Designing a nanobody against an antibiotic biosynthesis monooxygenase

How can a binder cover greasy side chains while accommodating the charged and polar groups around them? That is the problem posed by this site on an antibiotic biosynthesis monooxygenase from Pseudomonadota, where helices, a loop and a strand bring the two kinds of chemistry together. All structures and binding changes here are computed predictions, not measurements.

Target sequence: MTTMVTLEFPMKDGMQSGFLELLGGALADTRAFDGCIKVETFSETDGSSVLLVEHWKSRKHQEAYFQWRIETGLVALIEPYMAGAPITKYYEIRAE

Starting nanobody: EVQLVESGGGLVQAGGSLRLSCVASGIDIEDGILAWYRQPPGNERDWVATIGEVKAVYADSVKGRFTVSRDNAKNTLYLQMNSLEPEDTATYYCWDWYESIWGQGTLVTVSS

Numbering runs sequentially along each chain, without an antibody scheme. The target's Phe66, Ile70, Val75 and Pro86 form a hydrophobic patch, bordered by Arg59, Glu63, Gln67, Glu71 and Glu79. Every mutation is in the nanobody, and each candidate is compared with its parent, the best design up to that point.

1. What does S100L do in CDR3? Result: It is predicted to be severely damaging. The binder's Ser100 rests against target Ile87 and hydrogen-bonds to the backbone of target Thr88. With leucine, no reliable binding arrangement emerges, perhaps because a branched, nonpolar side chain suits this strand poorly. The parent stays.

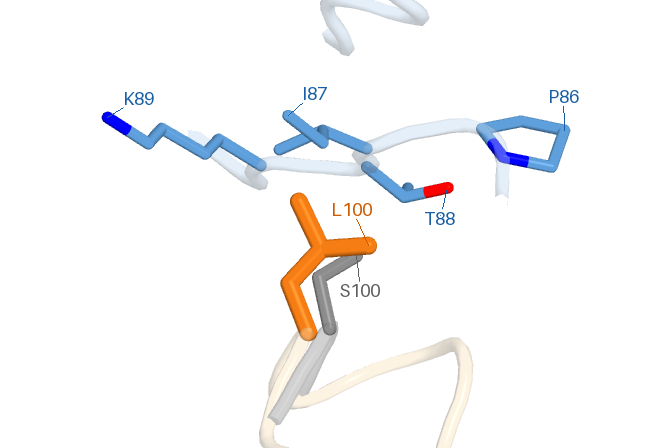
S100L laid onto the parent's pose near target Ile87 and Thr88, with the old side chain gray, the new one orange and target residues blue. These views use one predicted model apiece and draw its polar contacts as dashes; the text follows the consensus of the predictions, so the two can differ.

2. How does D31H in CDR1 fare? Result: Predicted binding is improved. Asp31 only grazes target Gln67, whereas His31 hydrogen-bonds to it through its own backbone. Elsewhere, binder Tyr98 gains a hydrogen bond to the backbone of target Glu63, and a like-charge approach between binder Asp46 and target Glu79 disappears. Shedding an acid may help the binder settle on this glutamate-rich face. D31H is carried forward.

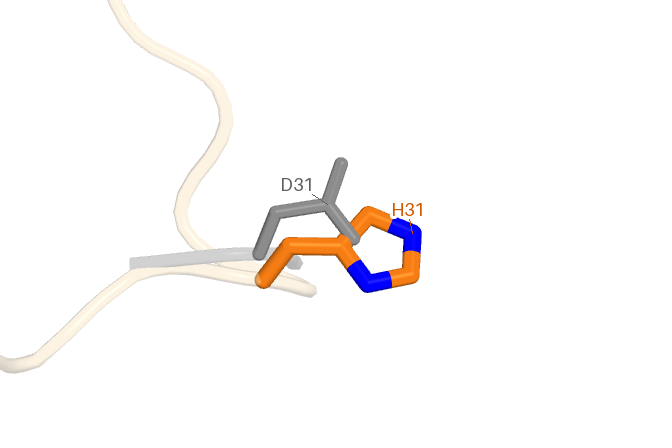
D31H, with no target residue close enough to be drawn.

3. What follows from V54K+V57G in CDR2? Result: The pair is predicted to be advantageous. Val54 merely lies against target Glu71, while positively charged Lys54 forms a salt bridge with it. Val57 brushes target Ile70, and Gly57 has no lasting contact. Charge pairing is a plausible explanation, but neither mutation is tested alone. Both enter the parent.

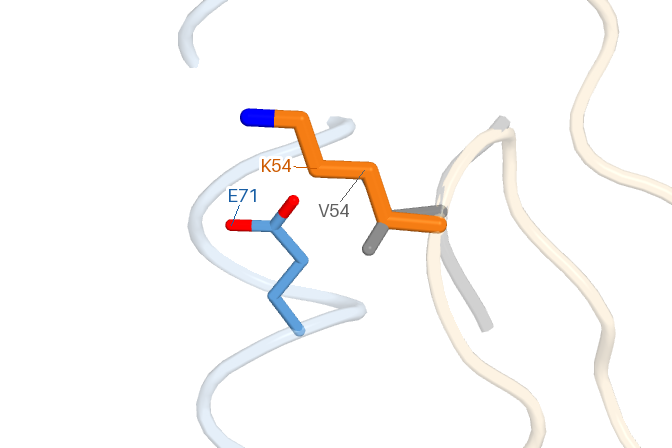
V54K beside target Glu71.

4. What is the effect of G52A in CDR2? Result: Predicted binding is essentially unchanged. Gly52 skims target Gln67 and Ile70. Alanine adds a methyl group and nestles against target Ile70 and Glu71, while the backbone of binder Lys54 gains a hydrogen bond to Glu71. Added contacts need not bring a gain, and the parent keeps glycine.

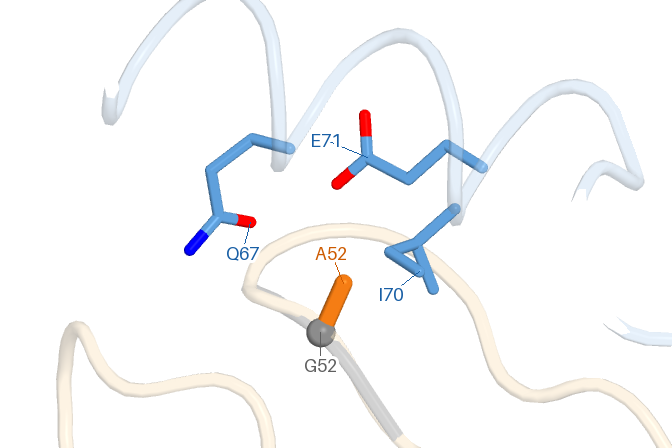
G52A with target Gln67, Ile70 and Glu71.

5. What happens with the CDR2 charge reversal E53K? Result: The mutation is predicted to be damaging. Lys53 retains the hydrogen bond from its backbone to target Gln67 but loses the packing that Glu53 makes there. Binder Lys54 gains a backbone hydrogen bond to target Glu71, without rescuing the candidate. Positive charge evidently does not help everywhere on this loop, so Glu53 stays.

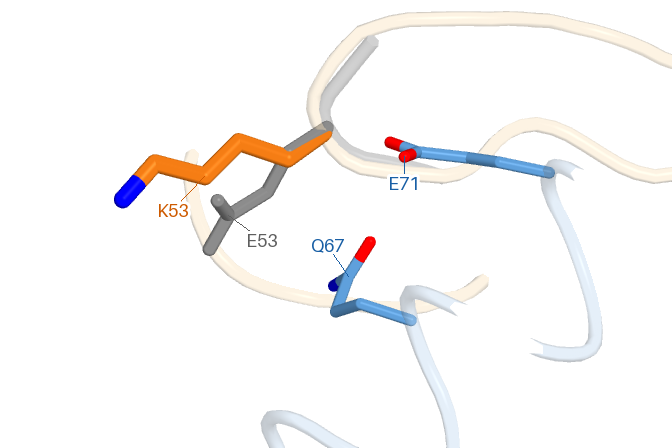
E53K with target Gln67 and Glu71.

6. How does the interface respond to T50F in CDR2? Result: Predicted binding is greatly reduced. Thr50 sits against target Ile70, and Phe50 reaches both Ile70 and Val75. Although that looks like a good hydrophobic match, the ring may be too bulky here; the contacts alone do not explain the loss. Threonine is retained.

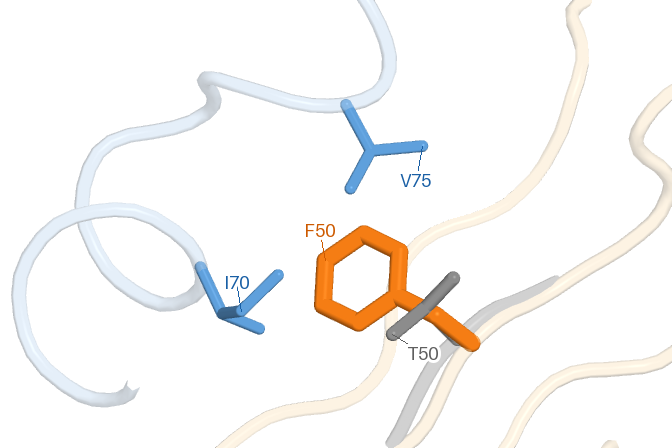
T50F with target Ile70 and Val75.

7. What about I33F in CDR1? Result: This candidate's predicted binding is sharply reduced. Ile33 fits against target Phe66, Gln67 and Ile70, but Phe33 misses Gln67. Binder His31 also loses its hydrogen bond to Gln67, and binder Trp97 leaves target Ile70 while gaining a backbone hydrogen bond to target Thr88. The larger ring probably disturbs its neighbours. Ile33 stays.

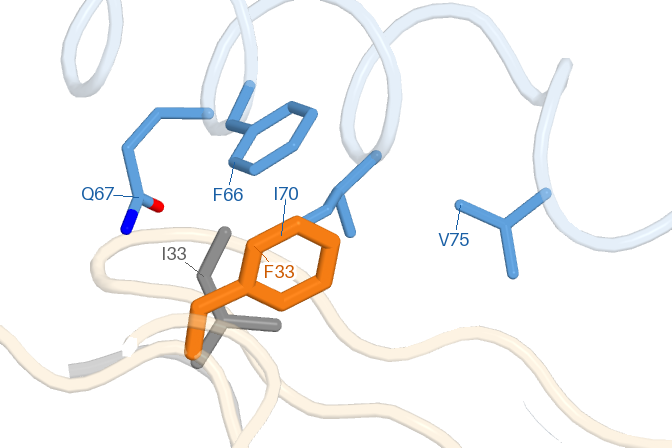
I33F among target Phe66, Gln67, Ile70 and Val75.

8. Where does H31Y+G32Q in CDR1 lead? Result: Together they are predicted to be damaging. Tyr31 only brushes target Gln67, giving up the backbone hydrogen bond of His31, and Gln32 is as peripheral as Gly32. Binder Trp97 gains a backbone hydrogen bond to target Thr88. Either mutation could alter the loop's shape, and neither is kept.

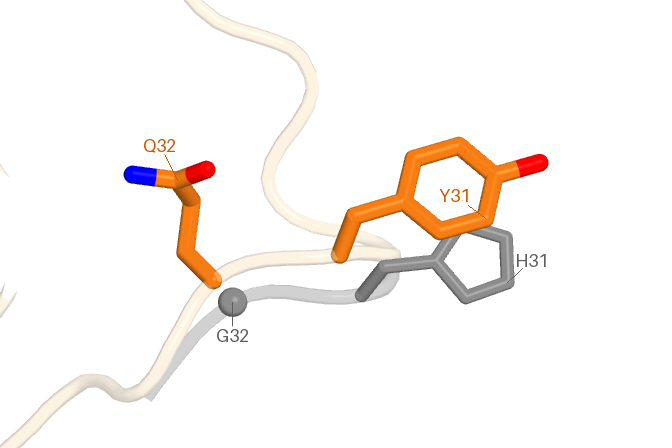
H31Y+G32Q, with no target residue near enough to be shown.

9. What does S100R bring to CDR3? Result: Predicted binding is drastically reduced. In place of serine's contacts with target Ile87 and Thr88, arginine yields no dependable pose. Since a charged replacement fails like a greasy one, size may be the shared difficulty. Ser100 remains.

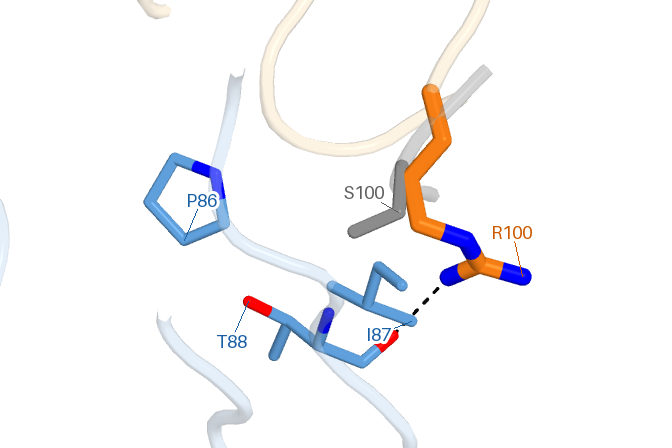
S100R near target Pro86, Ile87 and Thr88.

10. How does Y98N in CDR3 compare? Result: It is predicted to be highly damaging. Tyr98 lies against target Glu63 and Phe66, hydrogen-bonding to Gln67 and the Glu63 backbone. Asn98 trades all this for a hydrogen bond to target Tyr90. New backbone hydrogen bonds from binder Lys54 and Trp97 do not compensate. A small amide apparently cannot replace a broad ring with a polar tip, so tyrosine stays.

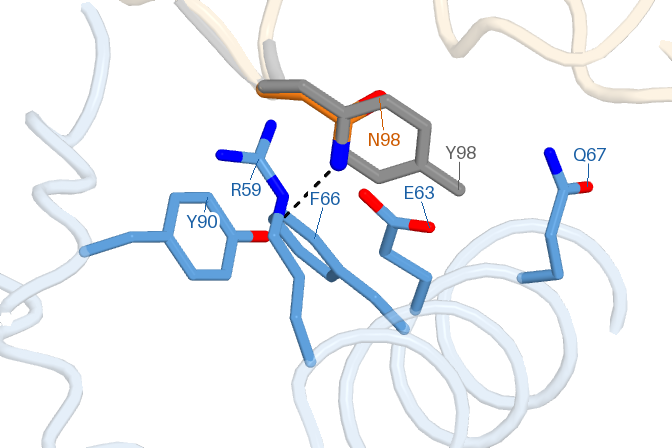
Y98N with target Arg59, Glu63, Phe66, Gln67 and Tyr90.

11. What comes of Y98H+S100Q in CDR3? Result: Predicted binding is much reduced. His98 abandons tyrosine's partners to touch and hydrogen-bond with target Arg59. Gln100 preserves serine's contacts and adds packing against target Thr88. Binder Trp97 moves from target Ile70, Val75 and Pro86 toward Thr88, and binder Tyr37 gains a hydrogen bond to target Glu79. Uncovering the hydrophobic patch is a likely cost, though it cannot be assigned to either mutation. The parent stands.

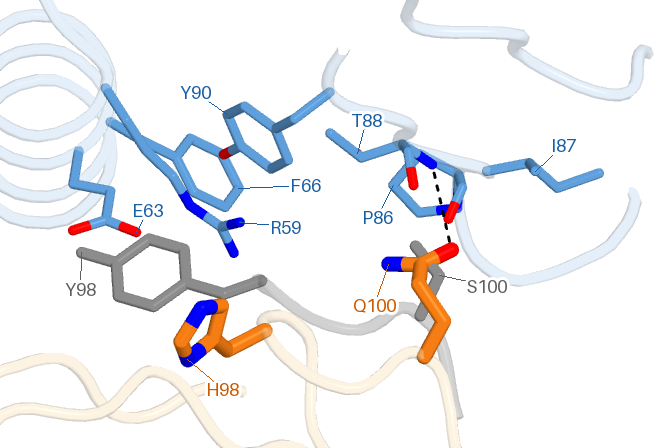
Y98H+S100Q with target Arg59, Glu63, Phe66, Ile87 and Thr88.

12. How does I33M+E53Q, spanning CDR1 and CDR2, perform? Result: The combination is predicted to be strongly damaging. Gln53 keeps the contacts of Glu53. Met33 holds target Phe66 and Ile70 but loses Gln67, as does binder His31. The resemblance to I33F suggests that isoleucine's branched shape matters, although E53Q may contribute. Both mutations are dropped.

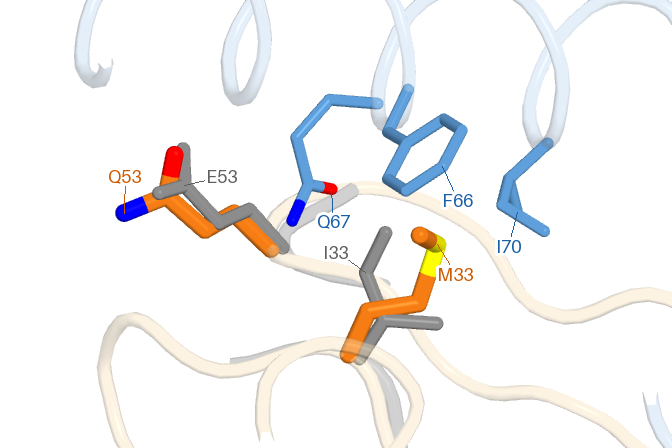
I33M+E53Q with target Phe66, Gln67 and Ile70.

13. What does S100L do in the present parent? Result: Predicted binding is again greatly reduced. The pose shifts, placing Leu100 against target Gly84 and Ala85 instead of Ile87 and Thr88. The binder's framework residues Tyr37 and Trp47 find new partners, but His31 and Ile33 lose target Gln67. Leucine seems unable to fit where serine does, and the parent is kept.

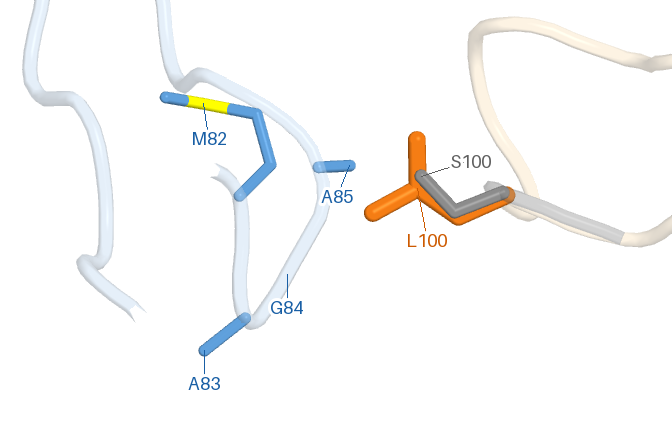
S100L, with the old binder laid onto the new pose, near target Met82, Ala83, Gly84 and Ala85.

14. What is the outcome of W97Y in CDR3? Result: The change is predicted to be advantageous. Trp97 covers target Ile70, Val75 and Pro86, while Tyr97 lies against Phe66 and Pro86. The smaller, hydroxyl-bearing ring may sit more comfortably in this part of the patch, despite giving up some hydrophobic contact. W97Y joins the parent.

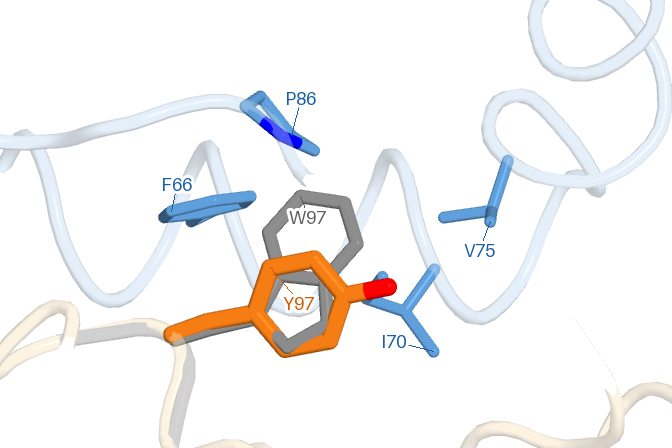
W97Y with target Phe66, Ile70, Val75 and Pro86.

15. How does K54H+K55N in CDR2 fare? Result: Predicted binding is reduced. Both positions still touch target Glu71, and Asn55 hydrogen-bonds to its backbone, but His54 lacks the salt bridge of Lys54. This fits a preference for positive charge beside Glu71, without separating the two mutations. Both lysines stay.

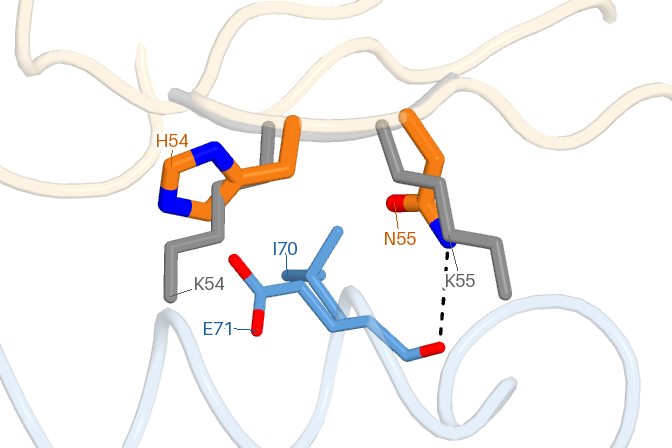
K54H+K55N with target Ile70 and Glu71.

16. What does Y97F do in CDR3? Result: Removing the hydroxyl is predicted to be damaging. Phe97 keeps tyrosine's contact with target Pro86 but exchanges Phe66 for Val75. No hydrogen bond from Tyr97 to the target is seen, so the hydroxyl may instead help orient the ring. Tyr97 is retained.

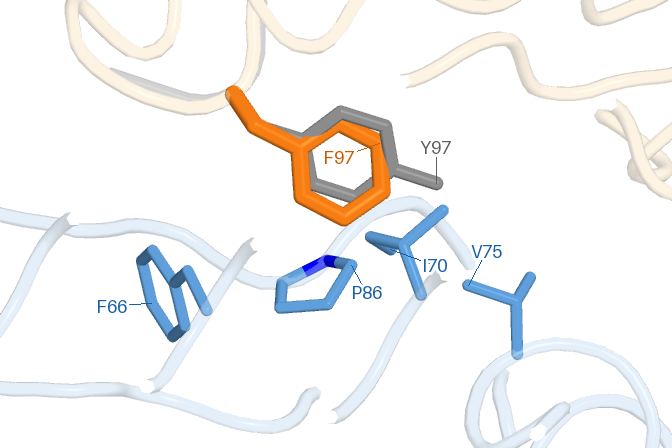
Y97F with target Phe66, Ile70, Val75 and Pro86.

The best design overall is candidate 14, carrying D31H+V54K+V57G+W97Y. Its modelled interface is confident, and its predicted binding is greatly improved over the start.

Final nanobody: EVQLVESGGGLVQAGGSLRLSCVASGIDIEHGILAWYRQPPGNERDWVATIGEKKAGYADSVKGRFTVSRDNAKNTLYLQMNSLEPEDTATYYCWDYYESIWGQGTLVTVSS

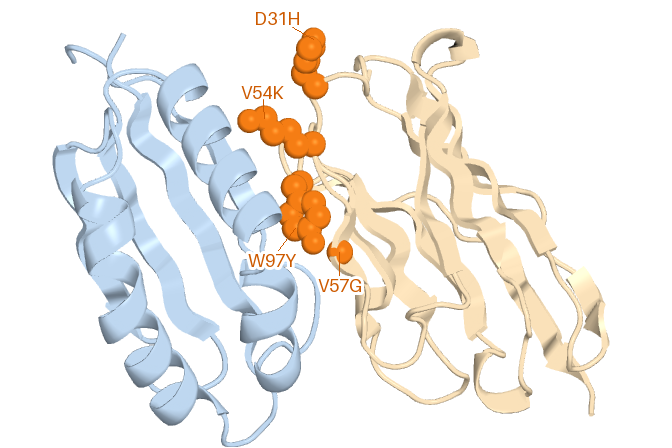
The final complex, with the target pale blue, the binder pale orange and side chains that differ from the start as orange spheres.

What does this target want? The predictions favor closely fitted side chains over its hydrophobic patch: binder Ile33 against target Phe66, Gln67 and Ile70, compact Thr50 against Ile70, and Tyr97 against Phe66 and Pro86. Binder Tyr98 supplies both a ring for target Phe66 and a hydrogen bond to Gln67, while small, polar Ser100 meets the Thr88 backbone.

Around the rim, the favored design places binder His31, Gly32 and Glu53 where their backbones bond to target Gln67, with Lys54 and Lys55 beside target Glu71. Binder Glu99 pairs with target Arg59, and Tyr37, Glu44, Trp47, Trp95 and Trp102 extend the interface, though none of these is varied.

The predictions argue against phenylalanine at binder positions 33, 50 and 97, lysine at 53, a smaller polar residue at 98, and leucine or arginine at 100. They favor matching shape and local charge over simply adding contact.